Engineer: The target is a DUF2288 domain-containing protein from Pseudomonadota. The site spans helix, strand and loop residues, and the binder is a nanobody.

Target sequence: MNGTETPGEIYRAKINLETAQIAWKELQRFFAGGKALMVSADLDLVEVAFQISEDNAAQVQQWMVAGKLAKVTDQQAASWFEADAMVWAVVVSPWVLVQYSGRLQ

Starting nanobody: QLQLVESGGGLVQAGGSMRLSCAASGTISNYAMGWHRQAPGKQRELVARILGDFTHYDDSVKGRFTISRDNTKNTVYLQMNSLKVEDTAVYYCAAEDVRDDFSDAGDYDYWGQGTQVTVSS

Computed backbone of the complex, before any changes:
Amino acid sequence: MNGTETPGEIYRAKINLETAQIAWKELQRFFAGGKALMVSADLDLVEVAFQISEDNAAQVQQWMVAGKLAKVTDQQAASWFEADAMVWAVVVSPWVLVQYSGRLQ
Amino acid sequence: QLQLVESGGGLVQAGGSMRLSCAASGTISNYAMGWHRQAPGKQRELVARILGDFTHYDDSVKGRFTISRDNTKNTVYLQMNSLKVEDTAVYYCAAEDVRDDFSDAGDYDYWGQGTQVTVSS
Repeated sequence: MNGTETPGEIYRAKINLETAQIAWKELQRFFAGGKALMVSADLDLVEVAFQISEDNAAQVQQWMVAGKLAKVTDQQAASWFEADAMVWAVVVSPWVLVQYSGRLQ
Repeated sequence: QLQLVESGGGLVQAGGSMRLSCAASGTISNYAMGWHRQAPGKQRELVARILGDFTHYDDSVKGRFTISRDNTKNTVYLQMNSLKVEDTAVYYCAAEDVRDDFSDAGDYDYWGQGTQVTVSS
């Protein structure tokens, strides 16, 4: 291995740099527009963002059938709003992908 | 409008097997299809889901139940083996159109009327 990163590794690093922790309350326009996607805590948010950006329909369908990738529900949004939750977020236009760690206070 | 009609329910002894069918009035290839069940006094719960070639099962039925579909017949099946008394419920077929964008899990557009499965000991 010559140590040169592959194009996929470079793009994942870019997505990682664009991933931020943000208050859920700051994402209300995405949620209101139906553009907020919940990513299960057991998935790697950067990897999910990468596969969506690559249009990997098979992988996305696998996560969807298992309930690990879905629109943020009204119930979840209300719970995060009431708790003033912080989420990890990254934009894959027109979507914002969010992940609640549960371990940050 | 997609109409869903379940069949194949009835009475079966514990340890037995039963196969449920869900006939759709139109093409199902672009839908996530699921089986749910509701026992008396309990909330409706997911049993199994199929999307494309991918399946997902509730832990309580994993290894005993198999969901499958035949797109040429517009039909979804639930093969239930090693049935237990706690499997007694009304079983519903459901469909969610997933072509447009992402949807939350269990936000189904169409539901069948249900078929009763009763498992006696």

Analyst: All structures and binding effects here are computed, with none measured. Numbering runs sequentially along each chain and follows no antibody scheme.

Engineer: The first trial changes the binder's Phe54 to Ala, in CDR2. What does the phenylalanine touch, and what happens?

Analyst: Its contacts are unknown, because the starting design has no reliable placement on the target. The variant is predicted to bind better and becomes the best design so far. Ala54 rests against the target's helical Gln61, Gln62 and Val65, so a small side chain probably lets CDR2 approach the helix.

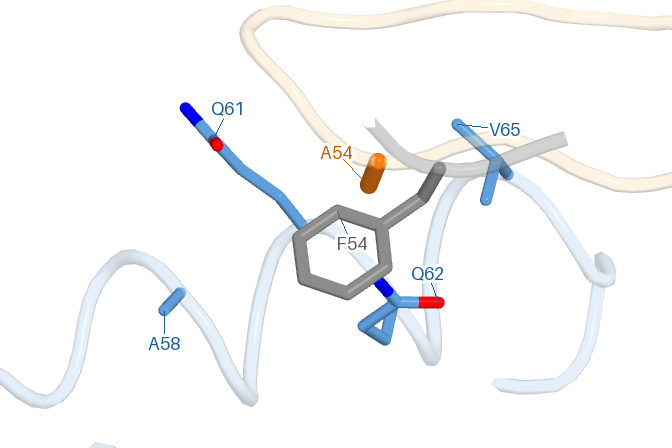
Phe54 to Ala, with the old side chain gray, the new one orange, and target Ala58, Gln61, Gln62 and Val65 blue. The close-ups each come from a single predicted structure, whose polar contacts are dashed; the text follows the consensus of the predictions, so the two can differ.

Engineer: What about Ala54 to Leu, against those same helix residues?

Analyst: That is predicted to be very harmful, and the nanobody loses its defined placement. With both leucine and phenylalanine faring worse than alanine, space here looks tight.

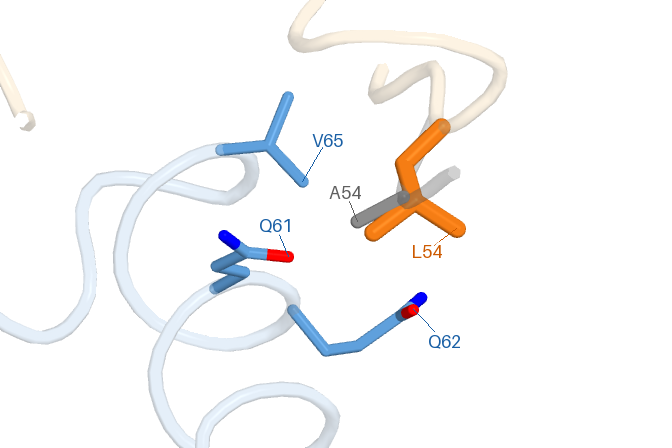
Ala54 to Leu beside target Gln61, Gln62 and Val65.

Engineer: In CDR3, Phe102 sits among the target's Leu37, Ile52, Val60, Met64, Leu69 and Trp95. How does Phe102 to Trp fare?

Analyst: It is predicted to bind far worse, with no dependable arrangement of the complex. Those residues form a hydrophobic pocket that may be too small for the larger indole ring.

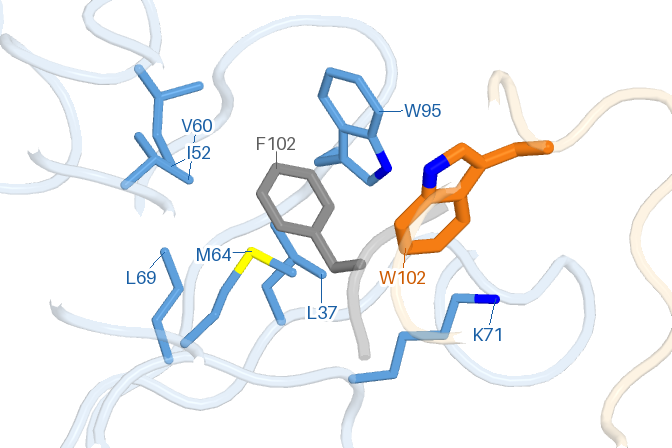
Phe102 to Trp, overlaid on the earlier complex, with target Leu37, Ile52, Val60, Met64, Leu69 and Trp95.

Engineer: Leu51 in CDR2 lies against target Gln61 and Met64. What does Leu51 to Thr do?

Analyst: The modelled interface deteriorates sharply, and no contacts can be assigned with confidence. Threonine is shorter and more polar, so it probably cannot cover the helix surface as leucine does.

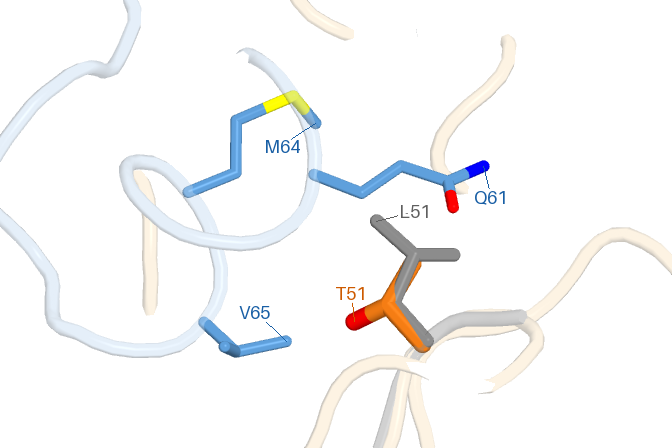
Leu51 to Thr, overlaid on the earlier complex, near target Gln61, Met64 and Val65.

Engineer: The next trial takes Asp104 to Arg in CDR3, where the aspartate leans on target Lys71.

Analyst: This variant is predicted to bind better, so Arg104 joins Ala54 in the best design so far. The arginine only grazes target Lys71 and Thr73, while the binder's Ser103 gains contact with target Met64. Putting a positive charge near lysine is not an obvious gain, and the arginine's own contacts don't explain it. A small shift of the loop might.

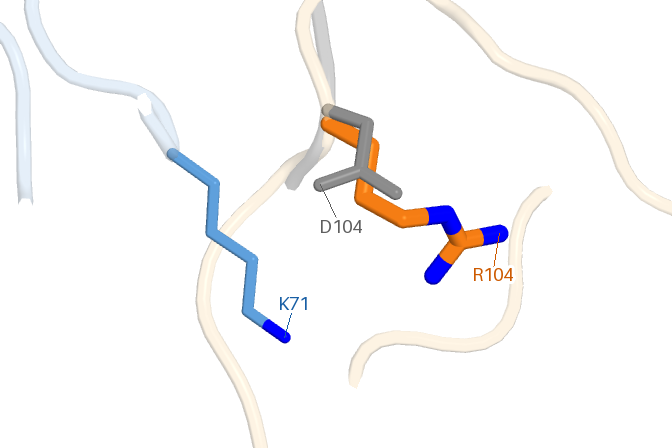
Asp104 to Arg beside target Lys71.

Engineer: The binder's Phe102 now contacts target Leu37, Ile52, Met64, Leu69 and Trp95. What about Phe102 to Leu?

Analyst: The substitution is predicted to be very harmful, leaving the nanobody's position uncertain. Leucine is hydrophobic too, but presumably fills the pocket less fully than a flat phenyl ring.

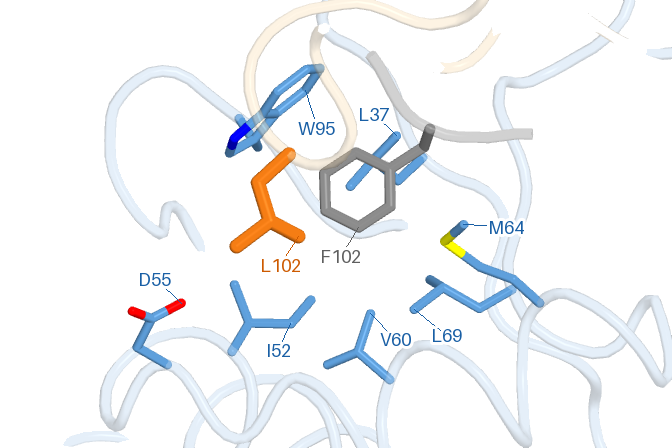
Phe102 to Leu, overlaid on the earlier complex, with target Leu37, Ile52, Met64, Leu69 and Trp95.

Engineer: Arg49 in CDR2 rests on target Val65. How does Arg49 to Tyr turn out?

Analyst: It is predicted to bind far worse, and no trustworthy complex emerges. Arginine's flexible hydrocarbon stem can lie along a valine, which a rigid ring may be unable to do here.

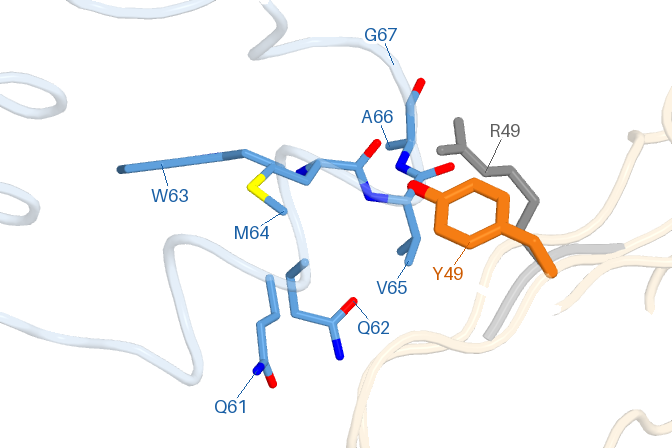
Arg49 to Tyr, overlaid on the earlier complex, with the target stretch from Gln61 to Gly67.

Engineer: Suppose Arg49 to His comes with Thr55 to Met. The arginine contacts target Val65, and the threonine, also in CDR2, brushes Gln62 and Val65.

Analyst: Together they are predicted to be very harmful, with no settled placement. Losing the arginine could be enough, but this trial cannot separate the two substitutions.

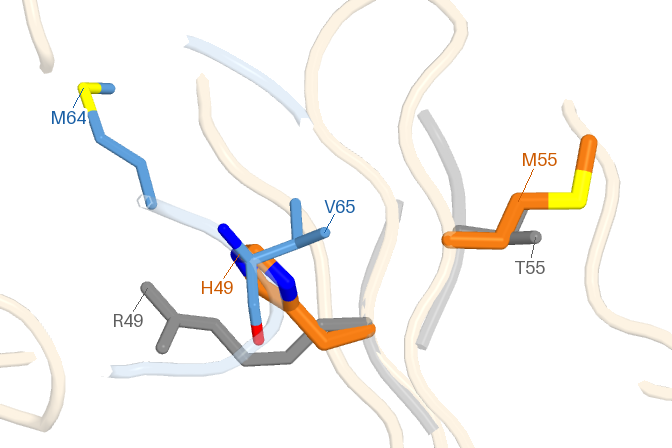
Arg49 to His and Thr55 to Met, overlaid on the earlier complex, near target Met64 and Val65.

Engineer: And Arg49 to Ala alone, at that Val65 contact?

Analyst: The modelled interface deteriorates severely, and the placement is again unresolved. Alanine is unlikely to clash, so crowding cannot explain every result here. Arginine probably supplies something of its own, whether reach or charge.

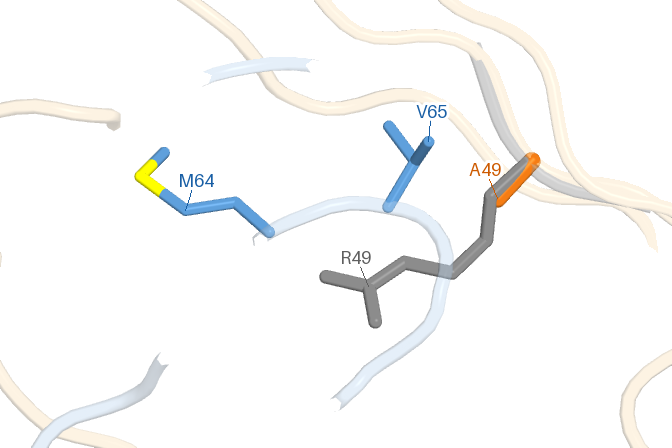
Arg49 to Ala, overlaid on the earlier complex, near target Met64 and Val65.

Engineer: Another trial pairs Thr55 to His with Ser103 to Ile. Thr55 lightly touches target Gln62 and Val65. Ser103, in CDR3, contacts target Met64 and shares a backbone-to-backbone hydrogen bond with Lys71.

Analyst: The pair is predicted to bind worse. His55 makes a backbone hydrogen bond to target Gln62, and Ile103 keeps both of the serine's interactions. The contacts don't account for the decline, and neither substitution can be singled out.

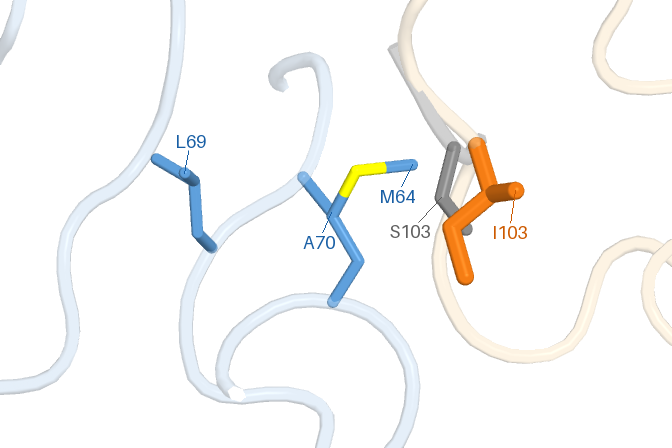
Ser103 to Ile with target Met64, Leu69 and Ala70.

Engineer: His56 in CDR2 lies over target Val65 and Ala66. What follows from His56 to Met?

Analyst: That is predicted to be harmful. Methionine reaches the same residues, so the cause is unclear, though a flat ring may fit this surface more closely than a flexible chain.

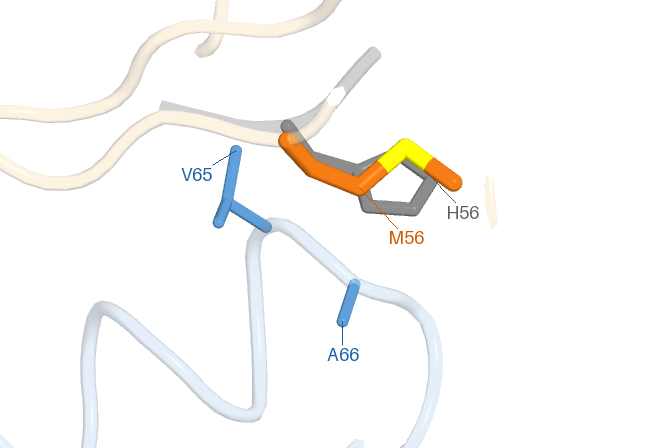
His56 to Met beside target Val65 and Ala66.

Engineer: What if His56 to Phe, at that same contact, accompanies Asp53 to Phe? Asp53 in CDR2 just skims target Gln61 and Gln62.

Analyst: This design is predicted to bind far worse and cannot be placed reliably. Two bulky hydrophobic rings may disturb how CDR2 meets the helix, but either could be responsible.

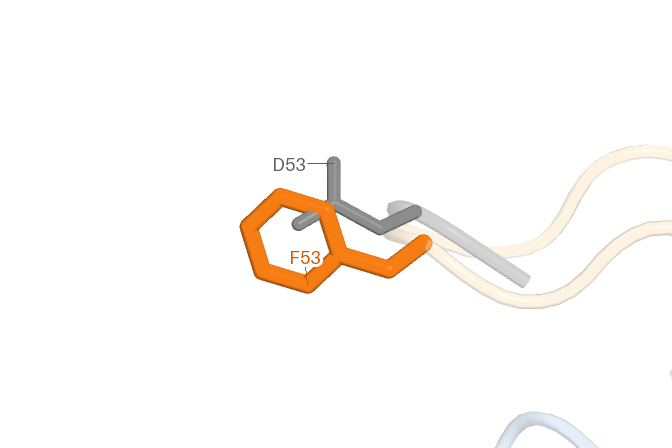
Asp53 to Phe, overlaid on the earlier complex, with no target residue near enough to draw.

Engineer: Back at the binder's Leu51, against target Gln61 and Met64, what does Leu51 to Val give?

Analyst: The modelled interface deteriorates greatly. Val51 keeps target Gln61 but trades Met64 for Val65. In CDR3, Arg104 presses more closely on target Lys71, while Ser103 loses Met64. Hydrophobicity alone seems insufficient, and the shorter branch may alter how the nanobody sits.

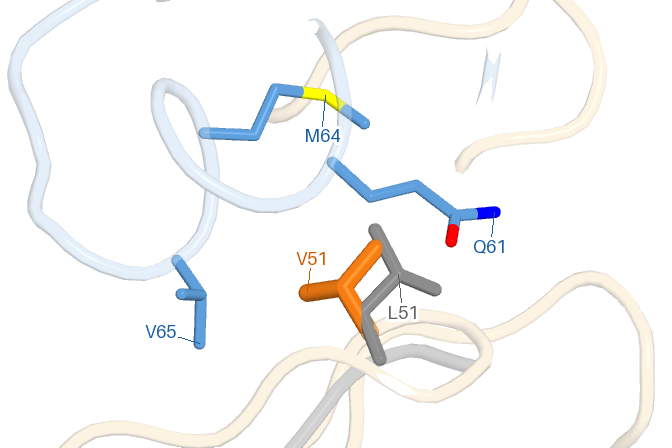
Leu51 to Val with target Gln61, Met64 and Val65.

Engineer: And Leu51 to Asn, starting from the same leucine contacts?

Analyst: It is predicted to be very harmful, with no clear docking arrangement. Asparagine branches like leucine but is polar. Taken with threonine and valine, this suggests the position needs both reach and a nonpolar tip.

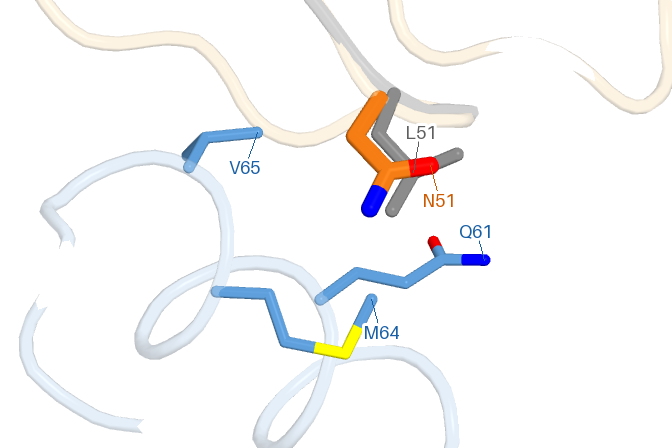
Leu51 to Asn, overlaid on the earlier complex, near target Gln61, Met64 and Val65.

Engineer: Now take Ala32 to Ile with Ala105 to Gly. Ala32 in CDR1 has no consistent target contact, and Ala105 in CDR3 grazes target Ala70 and Thr73.

Analyst: The combination is predicted to bind far better, and both substitutions enter the best design so far. Ile32 brushes target Met64, Gly105 brushes only Ala70, and the binder's Leu51 loses its Met64 contact. Such light contacts hardly explain so large a gain. Isoleucine might support the binding loops, or glycine might relax the CDR3 backbone, but neither is tested alone.

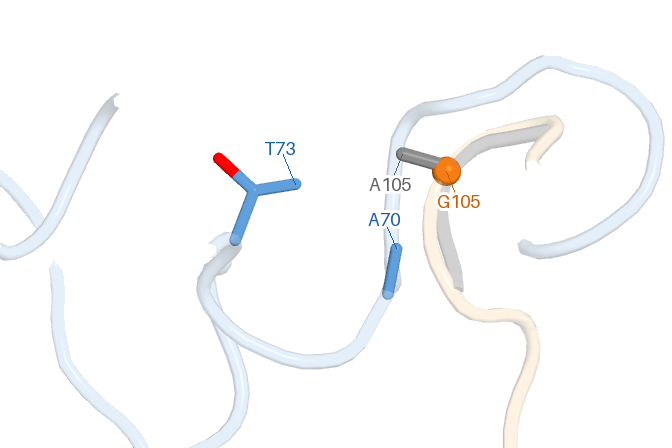
Ala105 to Gly beside target Ala70 and Thr73.

Engineer: In this design, Phe102 contacts target Leu37, Ile52, Val60, Met64, Leu69 and Trp95. How does Phe102 to Leu fare here?

Analyst: Once more it is predicted to bind far worse. This time the complex stays defined, with Leu102 touching target Leu37, Met64 and Trp95 but missing Ile52, Val60 and Leu69. The binder's Val98 gains target Met64 and its Ser103 gains Ala70, apparently too little to offset an underfilled pocket.

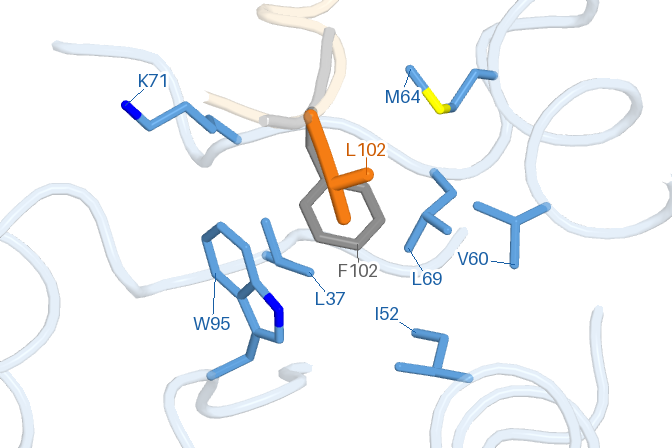
Phe102 to Leu among target Leu37, Ile52, Val60, Met64, Leu69 and Trp95.

Engineer: Which design is best overall?

Analyst: The one carrying Ala32 to Ile, Phe54 to Ala, Asp104 to Arg and Ala105 to Gly. It is predicted to bind far better than the start, with a confidently modelled interface.

Final nanobody: QLQLVESGGGLVQAGGSMRLSCAASGTISNYIMGWHRQAPGKQRELVARILGDATHYDDSVKGRFTISRDNTKNTVYLQMNSLKVEDTAVYYCAAEDVRDDFSRGGDYDYWGQGTQVTVSS

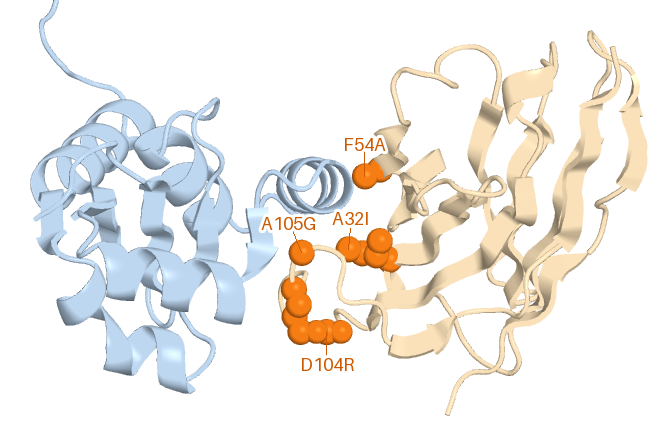
The whole final complex, with the target pale blue, the binder pale orange, and side chains that differ from the start as orange spheres.

Engineer: So what does this target want from a binder?

Analyst: In CDR3, the predictions favor phenylalanine at 102 to fill the hydrophobic pocket. Beside it, Asp101 forms a salt bridge with target Lys71, while Ser103 hydrogen-bonds to that lysine's backbone and contacts Met64. Arg104, and Ile32 with Gly105 as a pair, are favored despite little direct contact.

Along the target helix from Gln61 to Ala66, they favor a CDR2 with a long arginine at 49, a nonpolar leucine at 51, a small alanine at 54 and histidine at 56, with Thr55 adding a backbone hydrogen bond to target Gln62. They argue against bulk at 54, shorter or polar side chains at 51, replacing Arg49, and either enlarging or shrinking Phe102.